# Fitting a minibinder to a DUF4176 protein from Bacillales

The site on this DUF4176 domain-containing protein from Bacillales posed a problem of mixed chemistry. Nonpolar side chains lay among basic and acidic ones, so a binder had to cover greasy surface without stranding the charges around it. The starting design was a helical minibinder of 91 residues. All the structures and changes in binding described here were computed, not measured.

Target sequence: MNDFNERLLPIGTVVKLKEVRKLVMIYGRFQKQASTGQTFDYVSVPYPEGNINEDYNLFFNRNMIESVQHVGMKSPEEEQMSQQVEQDIAQQKQATTQ

Starting binder: MLSKDEFMDELDARVRKVLKEEAGIVLPPGIVQILIYKYRQKPNDPNGKRLREIFAKVDKQKVFTEEEIEKNVKLVAPVILEIVREIEARN

Modelled complex:
């Protein structure tokens, strides 16, 4: 069961990534990484240190998540934002893969 | 003998120790692992290329000896040092 692969996780979620034992916390979603020009599902900071330097943040897509250590706060506002971001991701994929 | 996960933890710890002892740079636990992952994803970064070359063999291995750990520390530490110095120069 890969529920965390089916929809975006909330801001504040702490995850274990494949091949990286350091935990990271999601603090942004649907973000473009300037160094690659590529858009990712998530941007994160080291856990528990937080945003100590932008150069230590980590961009990744949902398929890289091995497990979820803590799910961030959910609210009606978070769910509305998540639905909009998922629509934006789907719209971008249609524009670039066709 | 270490598994790949134990190897990555040990590599992180030993590279952090090298940076502290040789350059006075103190990194939190796990930051070397983050930098390796991040820079390996940078197609046009020279340090990213160096890390991809080092990890081409490491990715195929499942267990690591002490000699292999020390070899990889010597290869990775200079790359991480250069990365951190570039980061510090931007601040």
């Amino acid at each position: 069961m890969n529920d965390f692969n089916e929809r975006l996780l909330p801001i504040g979620t702490v995850v274990k990534l494949k091949e990286v034992r350091k935990l990271v916390m999601i603090y942004g979603r649907f973000q473009k990484q300037a160094s690659t020009g590529q858009t990712f599902d998530y941007v994160s900071v080291p856990y528990p240190e937080g945003n100590i330097n932008e150069d230590y943040n980590l961009f990744f897509n949902r398929n890289m998540i091995e497990s979820v250590q803590h799910v961030g706060m959910k609210s009606p506002e978070e769910e509305q934002m998540s639905q909009q971001v998922e629509q934006d991701i789907a719209q971008q994929k249609q524009a670039t893969t066709q | 003998m270490l598994s790949k996960d134990e190897f990555m933890d040990e590599l992180d710890a030993r590279v952090r120790k090298v940076l502290k002892e040789e350059a006075g740079i103190v990194l939190p636990p796990g930051i070397v692992q983050i930098l390796i992952y991040k820079y390996r994803q940078k197609p046009n970064d020279p340090n990213g290329k160096r890390l991809r070359e080092i990890f081409a063999k490491v990715d195929k291995q499942k267990v690591f000896t002490e000699e292999e750990i020390e070899k990889n520390v010597k290869l990775v530490a200079p790359v991480i040092l250069e990365i951190v110095r570039e980061i510090e120069a931007r601040n």

Mutations were always in the binder, and each variant was compared with the best design so far, called the template.

## 1. L27M and L35K

L27M with L35K was likely a setback. Loop residue L27 had only grazed target Y56, while L35, in helix 2, had packed against it. The variant could not be placed on the target with confidence. A charged lysine may have been a poor substitute for that nonpolar contact, though the methionine could also have contributed.

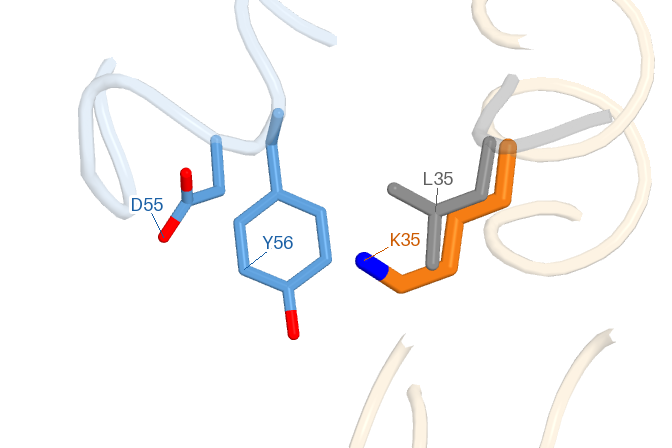
L35K beside target D55 and Y56, with the old side chain gray, the new one orange and target residues blue. Only one of the repeated predictions is pictured each time, with dashes for its possible hydrogen bonds; a bond that most other predictions lack is treated as absent in the text.

## 2. D9A

Given D9A, predicted binding was essentially unaltered. In helix 1, D9 had packed against target R21 and formed a salt bridge with it. Alanine kept only the packing, and binder I34 lost contact with target P46. The ion pair appeared dispensable, and the template stayed as it was.

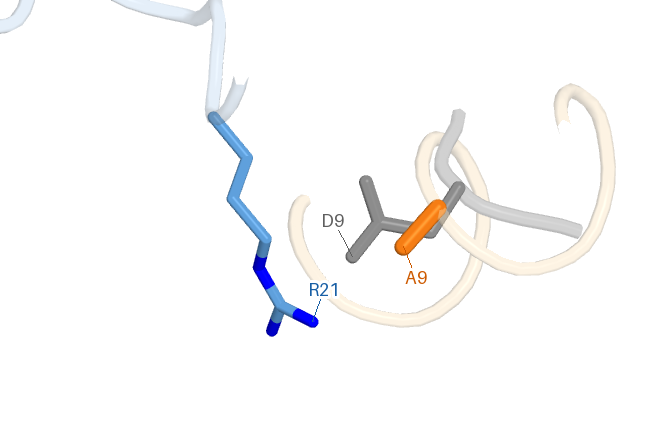
D9A beside target R21.

## 3. L27F and I87T

With L27F and I87T, the modelled grip on the target was looser than before. Phenylalanine turned a glancing contact with target Y56 into real packing. In helix 4, however, I87 had rested on target D55 and Y56, and threonine reached only D55. These contacts did not reveal which mutation was responsible.

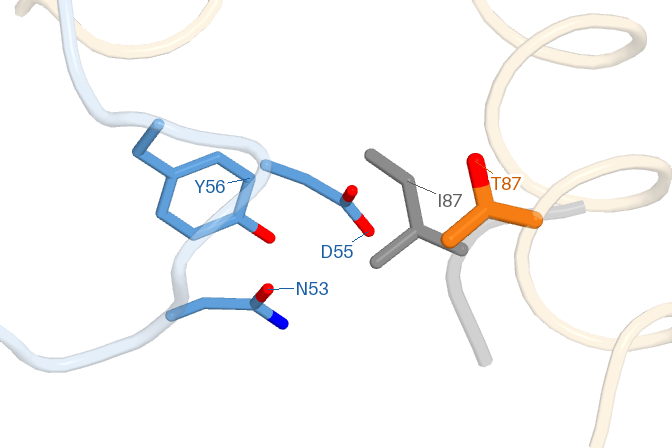
I87T with target N53, D55 and Y56.

## 4. I34L and L35R

With I34L and L35R, the predicted association deteriorated. Leucine at 34, in helix 2, kept the packing on target K22 and P46 and added V24, while binder D5 gained a salt bridge to target K16. Arginine at 35 merely brushed target D55 and Y56. Losing the leucine that had covered Y56 was a plausible cause, though it was not isolated.

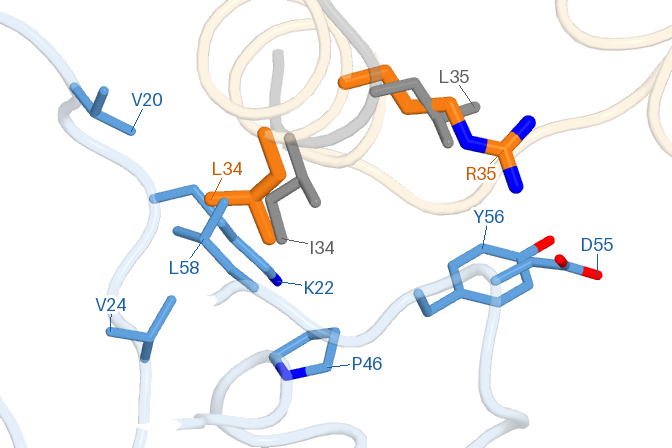
I34L and L35R among target K22, V24, P46, D55 and Y56.

## 5. L27A and K38Y

L27A and K38Y together yielded a far looser predicted binder, with no reliable docked position. L27 had made little contact, but K38, in helix 2, had hydrogen-bonded to the backbone of target D55 and N57 and packed on L58. A rigid tyrosine probably could not mimic that flexible donor, although shortening L27 might also have mattered.

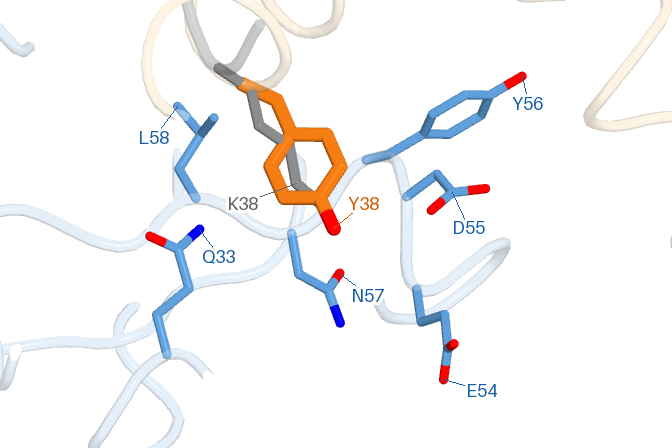
K38Y with target D55, N57 and L58.

## 6. L35R and Y37N

Swapping in L35R and Y37N left a much weaker binder in the prediction, and the complex was too uncertain to inspect. Binder Y37, in helix 2, had lain across target V20, L58 and M64, and L35 against Y56. Both replacements were polar, which presumably suited those largely nonpolar partners badly.

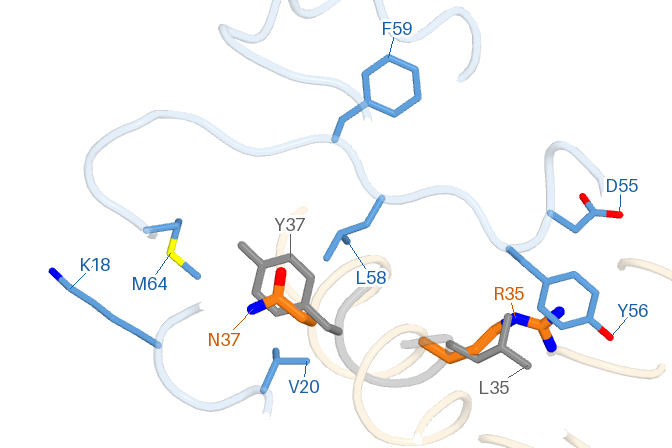
Y37N and L35R near target V20, Y56, L58 and M64.

## 7. K42R and R90A

K42R with R90A was likely a wash. At loop position 42, arginine skimmed target S35 just as lysine had. Alanine at 90, in helix 4, gave up a salt bridge to target D55, while binder I34 picked up target Y56. The bridge seemed to be worth little, but neither mutation was kept.

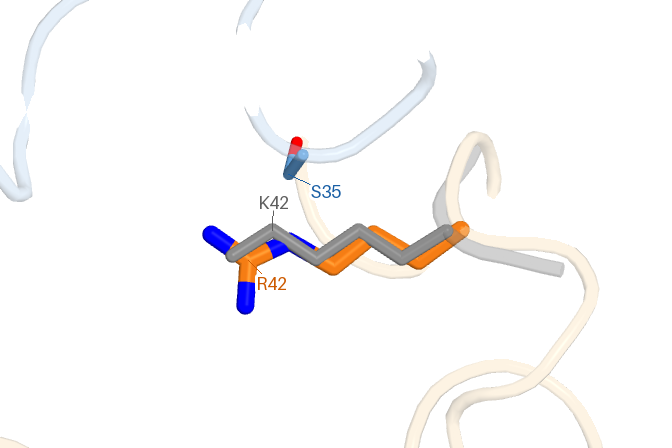
K42R beside target S35.

## 8. G30D and I87Y

Given G30D and I87Y, expected binding was greatly diminished, and no trustworthy binding mode emerged. G30, in the loop before helix 2, had sat lightly against target K22, and I87 against target D55 and Y56. Aspartate may have strained the turn, or tyrosine may have crowded the interface.

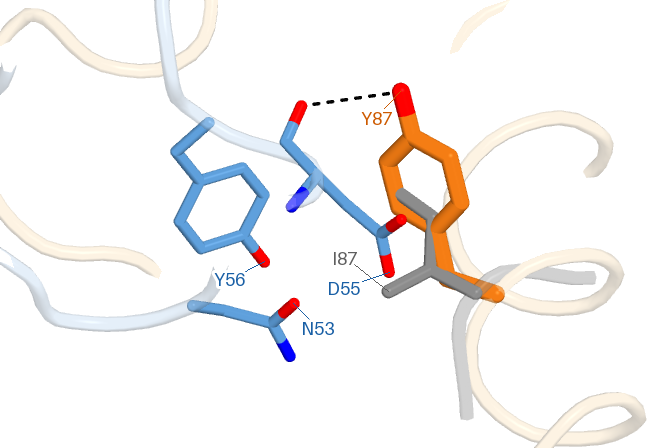
I87Y with target N53, D55 and Y56.

## 9. Q33D and I87A

With Q33D and I87A, the computed grip was tighter than before. Binder Q33, in helix 2, had hydrogen-bonded to the backbone of target R21. Aspartate bonded to the backbone of both R21 and K22, packed on R21 and formed a salt bridge with it. Alanine at 87 kept target D55 but lost Y56.

Elsewhere, binder I34 gained target Y56, binder Y37 gained target E19, and binder D9 stopped packing on R21. A carboxylate facing a basic loop was an attractive explanation, though the mutations were not separated. Both entered the template.

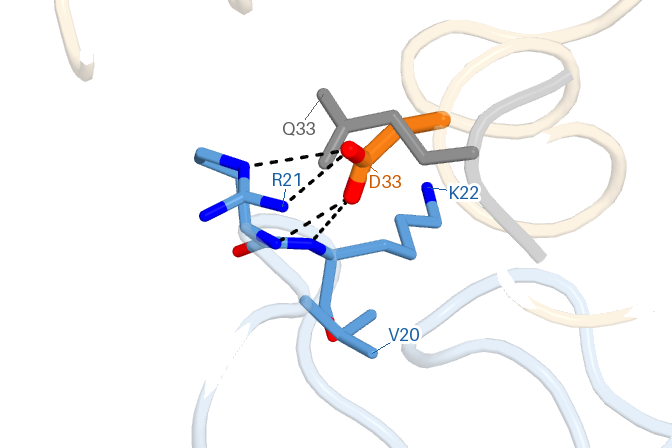
Q33D against target V20, R21 and K22.

## 10. I34D

With I34D alone, the predicted association deteriorated sharply, leaving no dependable model of the complex. In the template, I34 was nestled among target K22, P46, Y56 and L58. Burying a carboxylate there would mean stripping away its water, a cost that the nearby lysine apparently could not repay.

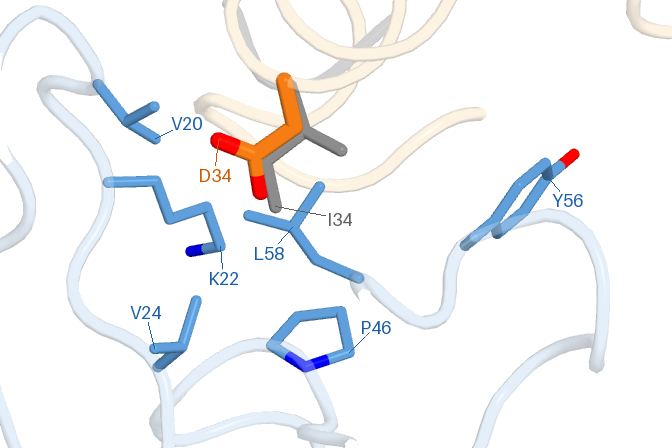
I34D among target K22, P46, Y56 and L58.

## 11. I31V and R90Q

I31V and R90Q yielded a looser binder in the calculation. I31, in helix 2, had spanned target P46 and Y56, whereas the shorter valine reached only Y56. Glutamine at 90 lost the bridge to target D55. Since that loss had been tolerated in variant 7, suspicion fell mainly on the valine.

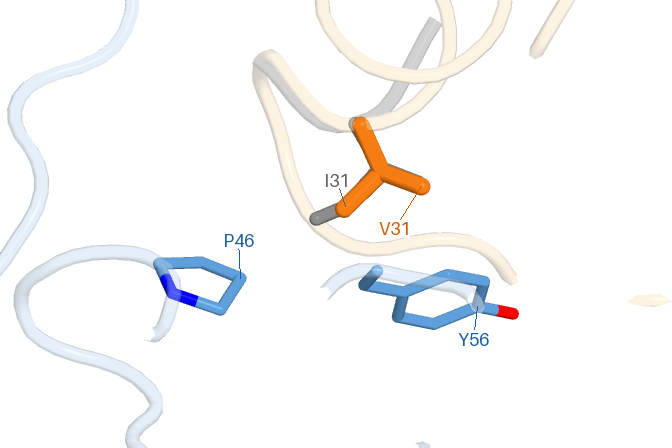
I31V with target P46 and Y56.

## 12. D33E and A87I

Swapping in D33E and A87I left an equally good predicted binder. Glutamate kept the backbone hydrogen bonds to target R21 and K22 and packed on V20 and R21, but lost the salt bridge. Isoleucine, like alanine, packed only on target D55. The backbone bonds may therefore have mattered more than the ion pair. The template was unchanged.

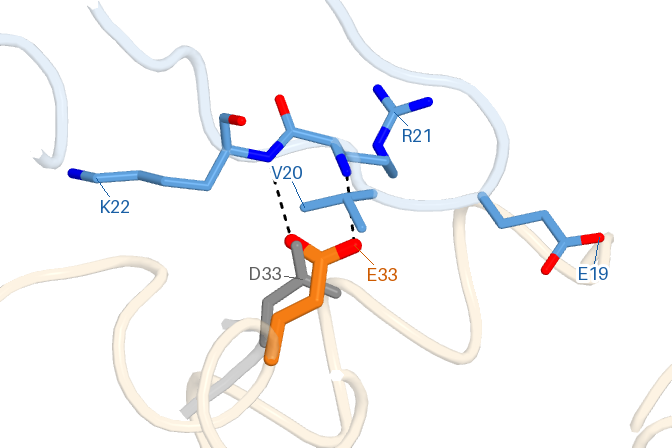
D33E against target V20, R21 and K22.

## 13. D33E and N47P

D33E with N47P was likely a major setback. This time glutamate packed on target V20 and R21 but bonded only to the R21 backbone, and both it and binder D5 lacked salt bridges to R21. Position 47, in helix 3, had no persistent target contact before or after. Because glutamate had just been tolerated, proline may have acted indirectly by disturbing the fold.

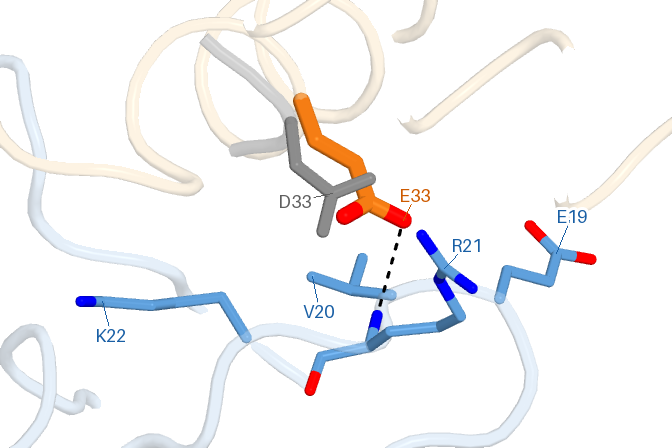
D33E with target E19, V20, R21 and K22.

## 14. Y37F

Given Y37F, predicted binding improved. The ring still packed on target E19, V20 and M64, although its contact with L58 dropped out of this model, so added packing did not explain the gain. The tyrosine hydroxyl had shown no hydrogen bond to the target, and removing it may have avoided burying an unpartnered polar group. F37 joined the template.

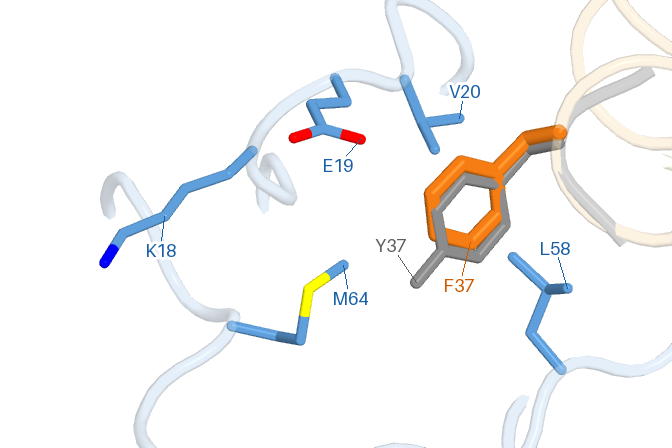
Y37F among target E19, V20, L58 and M64.

## 15. D9E and I34E

With D9E and I34E, the modelled grip was far looser, and the binder's placement became uncertain. By now D9 made only fleeting contact with target R21, whereas I34 remained enclosed by target K22, P46, Y56 and L58. Together with I34D, this suggested that the pocket would not accept an acid of either length.

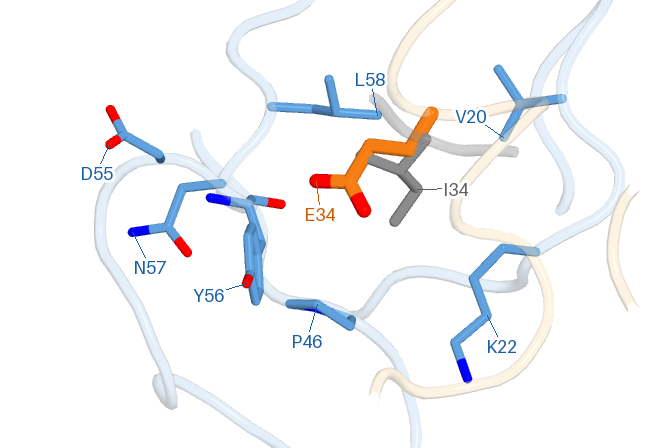
I34E, laid onto the earlier design's pose, among target K22, P46, Y56 and L58.

## 16. D33N and R85K

With D33N and R85K, the computed association deteriorated severely. Asparagine hardly met target R21, forfeiting the salt bridge and backbone hydrogen bonds. Binder M8 also left R21, and a restored bridge from binder D9 did not compensate. Position 85, in helix 4, had no lasting target contact either way. As asparagine is close to aspartate in shape, the missing charge was the likelier cause.

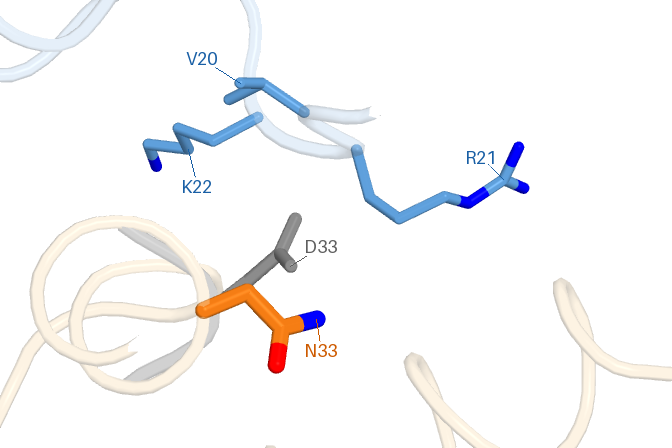
D33N against target V20, R21 and K22.

## 17. I34V and F37N

I34V and F37N yielded a much looser predicted binder. Valine kept target K22, Y56 and L58 but lost P46, and asparagine kept V20 but lost E19 and M64. Binder M8 lost its packing on target R21, and D33 its salt bridge. New contacts from binder D9 to R21 and from K38 to target E54 and D55 apparently could not make up for the reduced nonpolar cover.

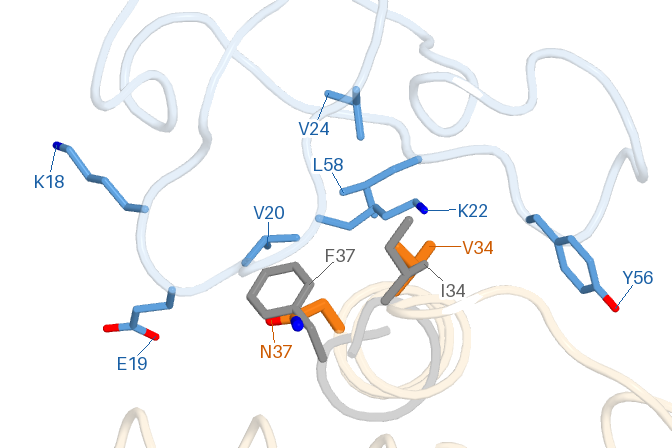
I34V and F37N near target E19, V20, K22, Y56 and L58.

## 18. R90D

Swapping in R90D left predicted binding about as good as before. The salt bridge to target D55 disappeared, and aspartate found no stable partner. Tolerance of even a charge reversal was the clearest sign that this ion pair contributed little. The template kept its arginine.

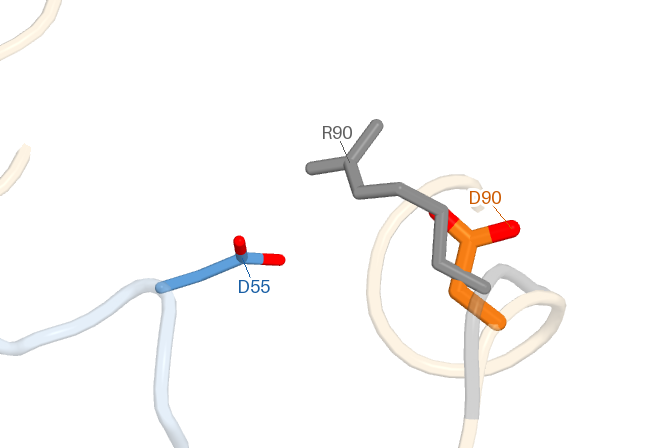
R90D near target D55.

## 19. K42L and K71E

K42L with K71E was likely an improvement. In the template, K42 had no persistent target contact, and leucine only brushed target Q33, S35 and T36. Position 71, in helix 4, made no steady contact as either residue. Such slight changes did not explain the gain, though a more negative binder might have suited the target's basic residues. Both mutations were kept.

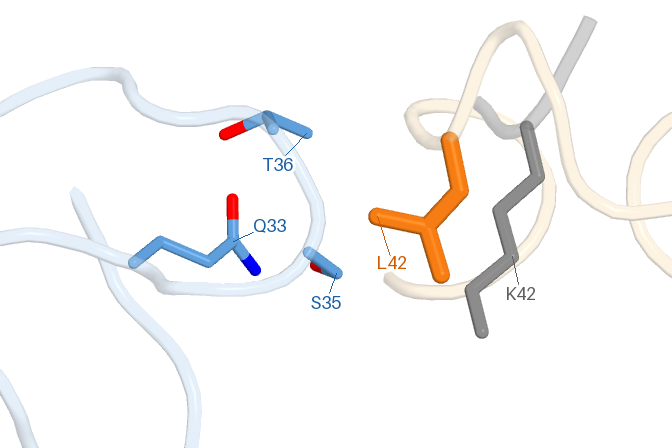
K42L near target Q33, S35 and T36.

## The resulting design

The best design overall was variant 19, which carried Q33D, Y37F, K42L, K71E and I87A. It was predicted to bind far better than the starting design, with a confidently modelled interface in which binder F37 again reached target L58.

Final binder: MLSKDEFMDELDARVRKVLKEEAGIVLPPGIVDILIFKYRQLPNDPNGKRLREIFAKVDKQKVFTEEEIEENVKLVAPVILEIVREAEARN

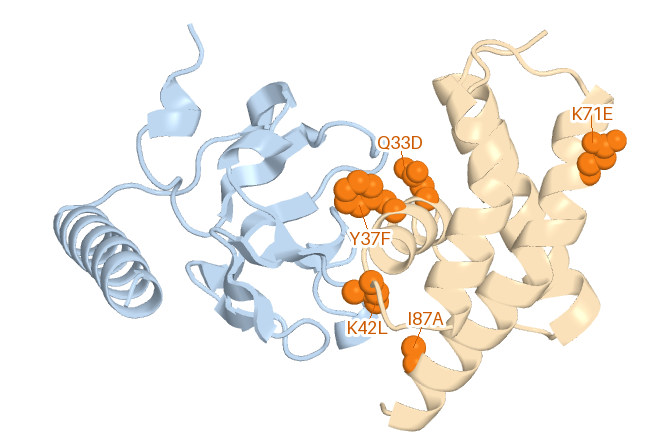
The whole final complex, with the target pale blue, the binder pale orange and the side chains that differ from the start as orange spheres.

## What this target wanted from a binder

The predictions favored an interface carried by helix 2, with nonpolar side chains at its center: I31 against target P46 and Y56, I34 against K22, P46 and L58, L35 on Y56, and F37 over V20, L58 and M64. Phenylalanine was preferred to tyrosine at 37. Variants with charges at 34 or 35, asparagine at 37, or valine at 31 or 34 all fared worse, although of these only I34D was tested alone.

Around that core, the predictions favored polar groups that reached the target's backbone. Binder position 33 did best with an acid facing target R21 and K22, and K38 bonded to target D55 and N57. The salt bridges from binder positions 9 and 90 appeared expendable, and position 87 accommodated alanine or isoleucine. On the weaker evidence of paired mutations, the predictions also argued against aspartate at 30, asparagine at 33, tyrosine at 38 or 87, and proline at 47.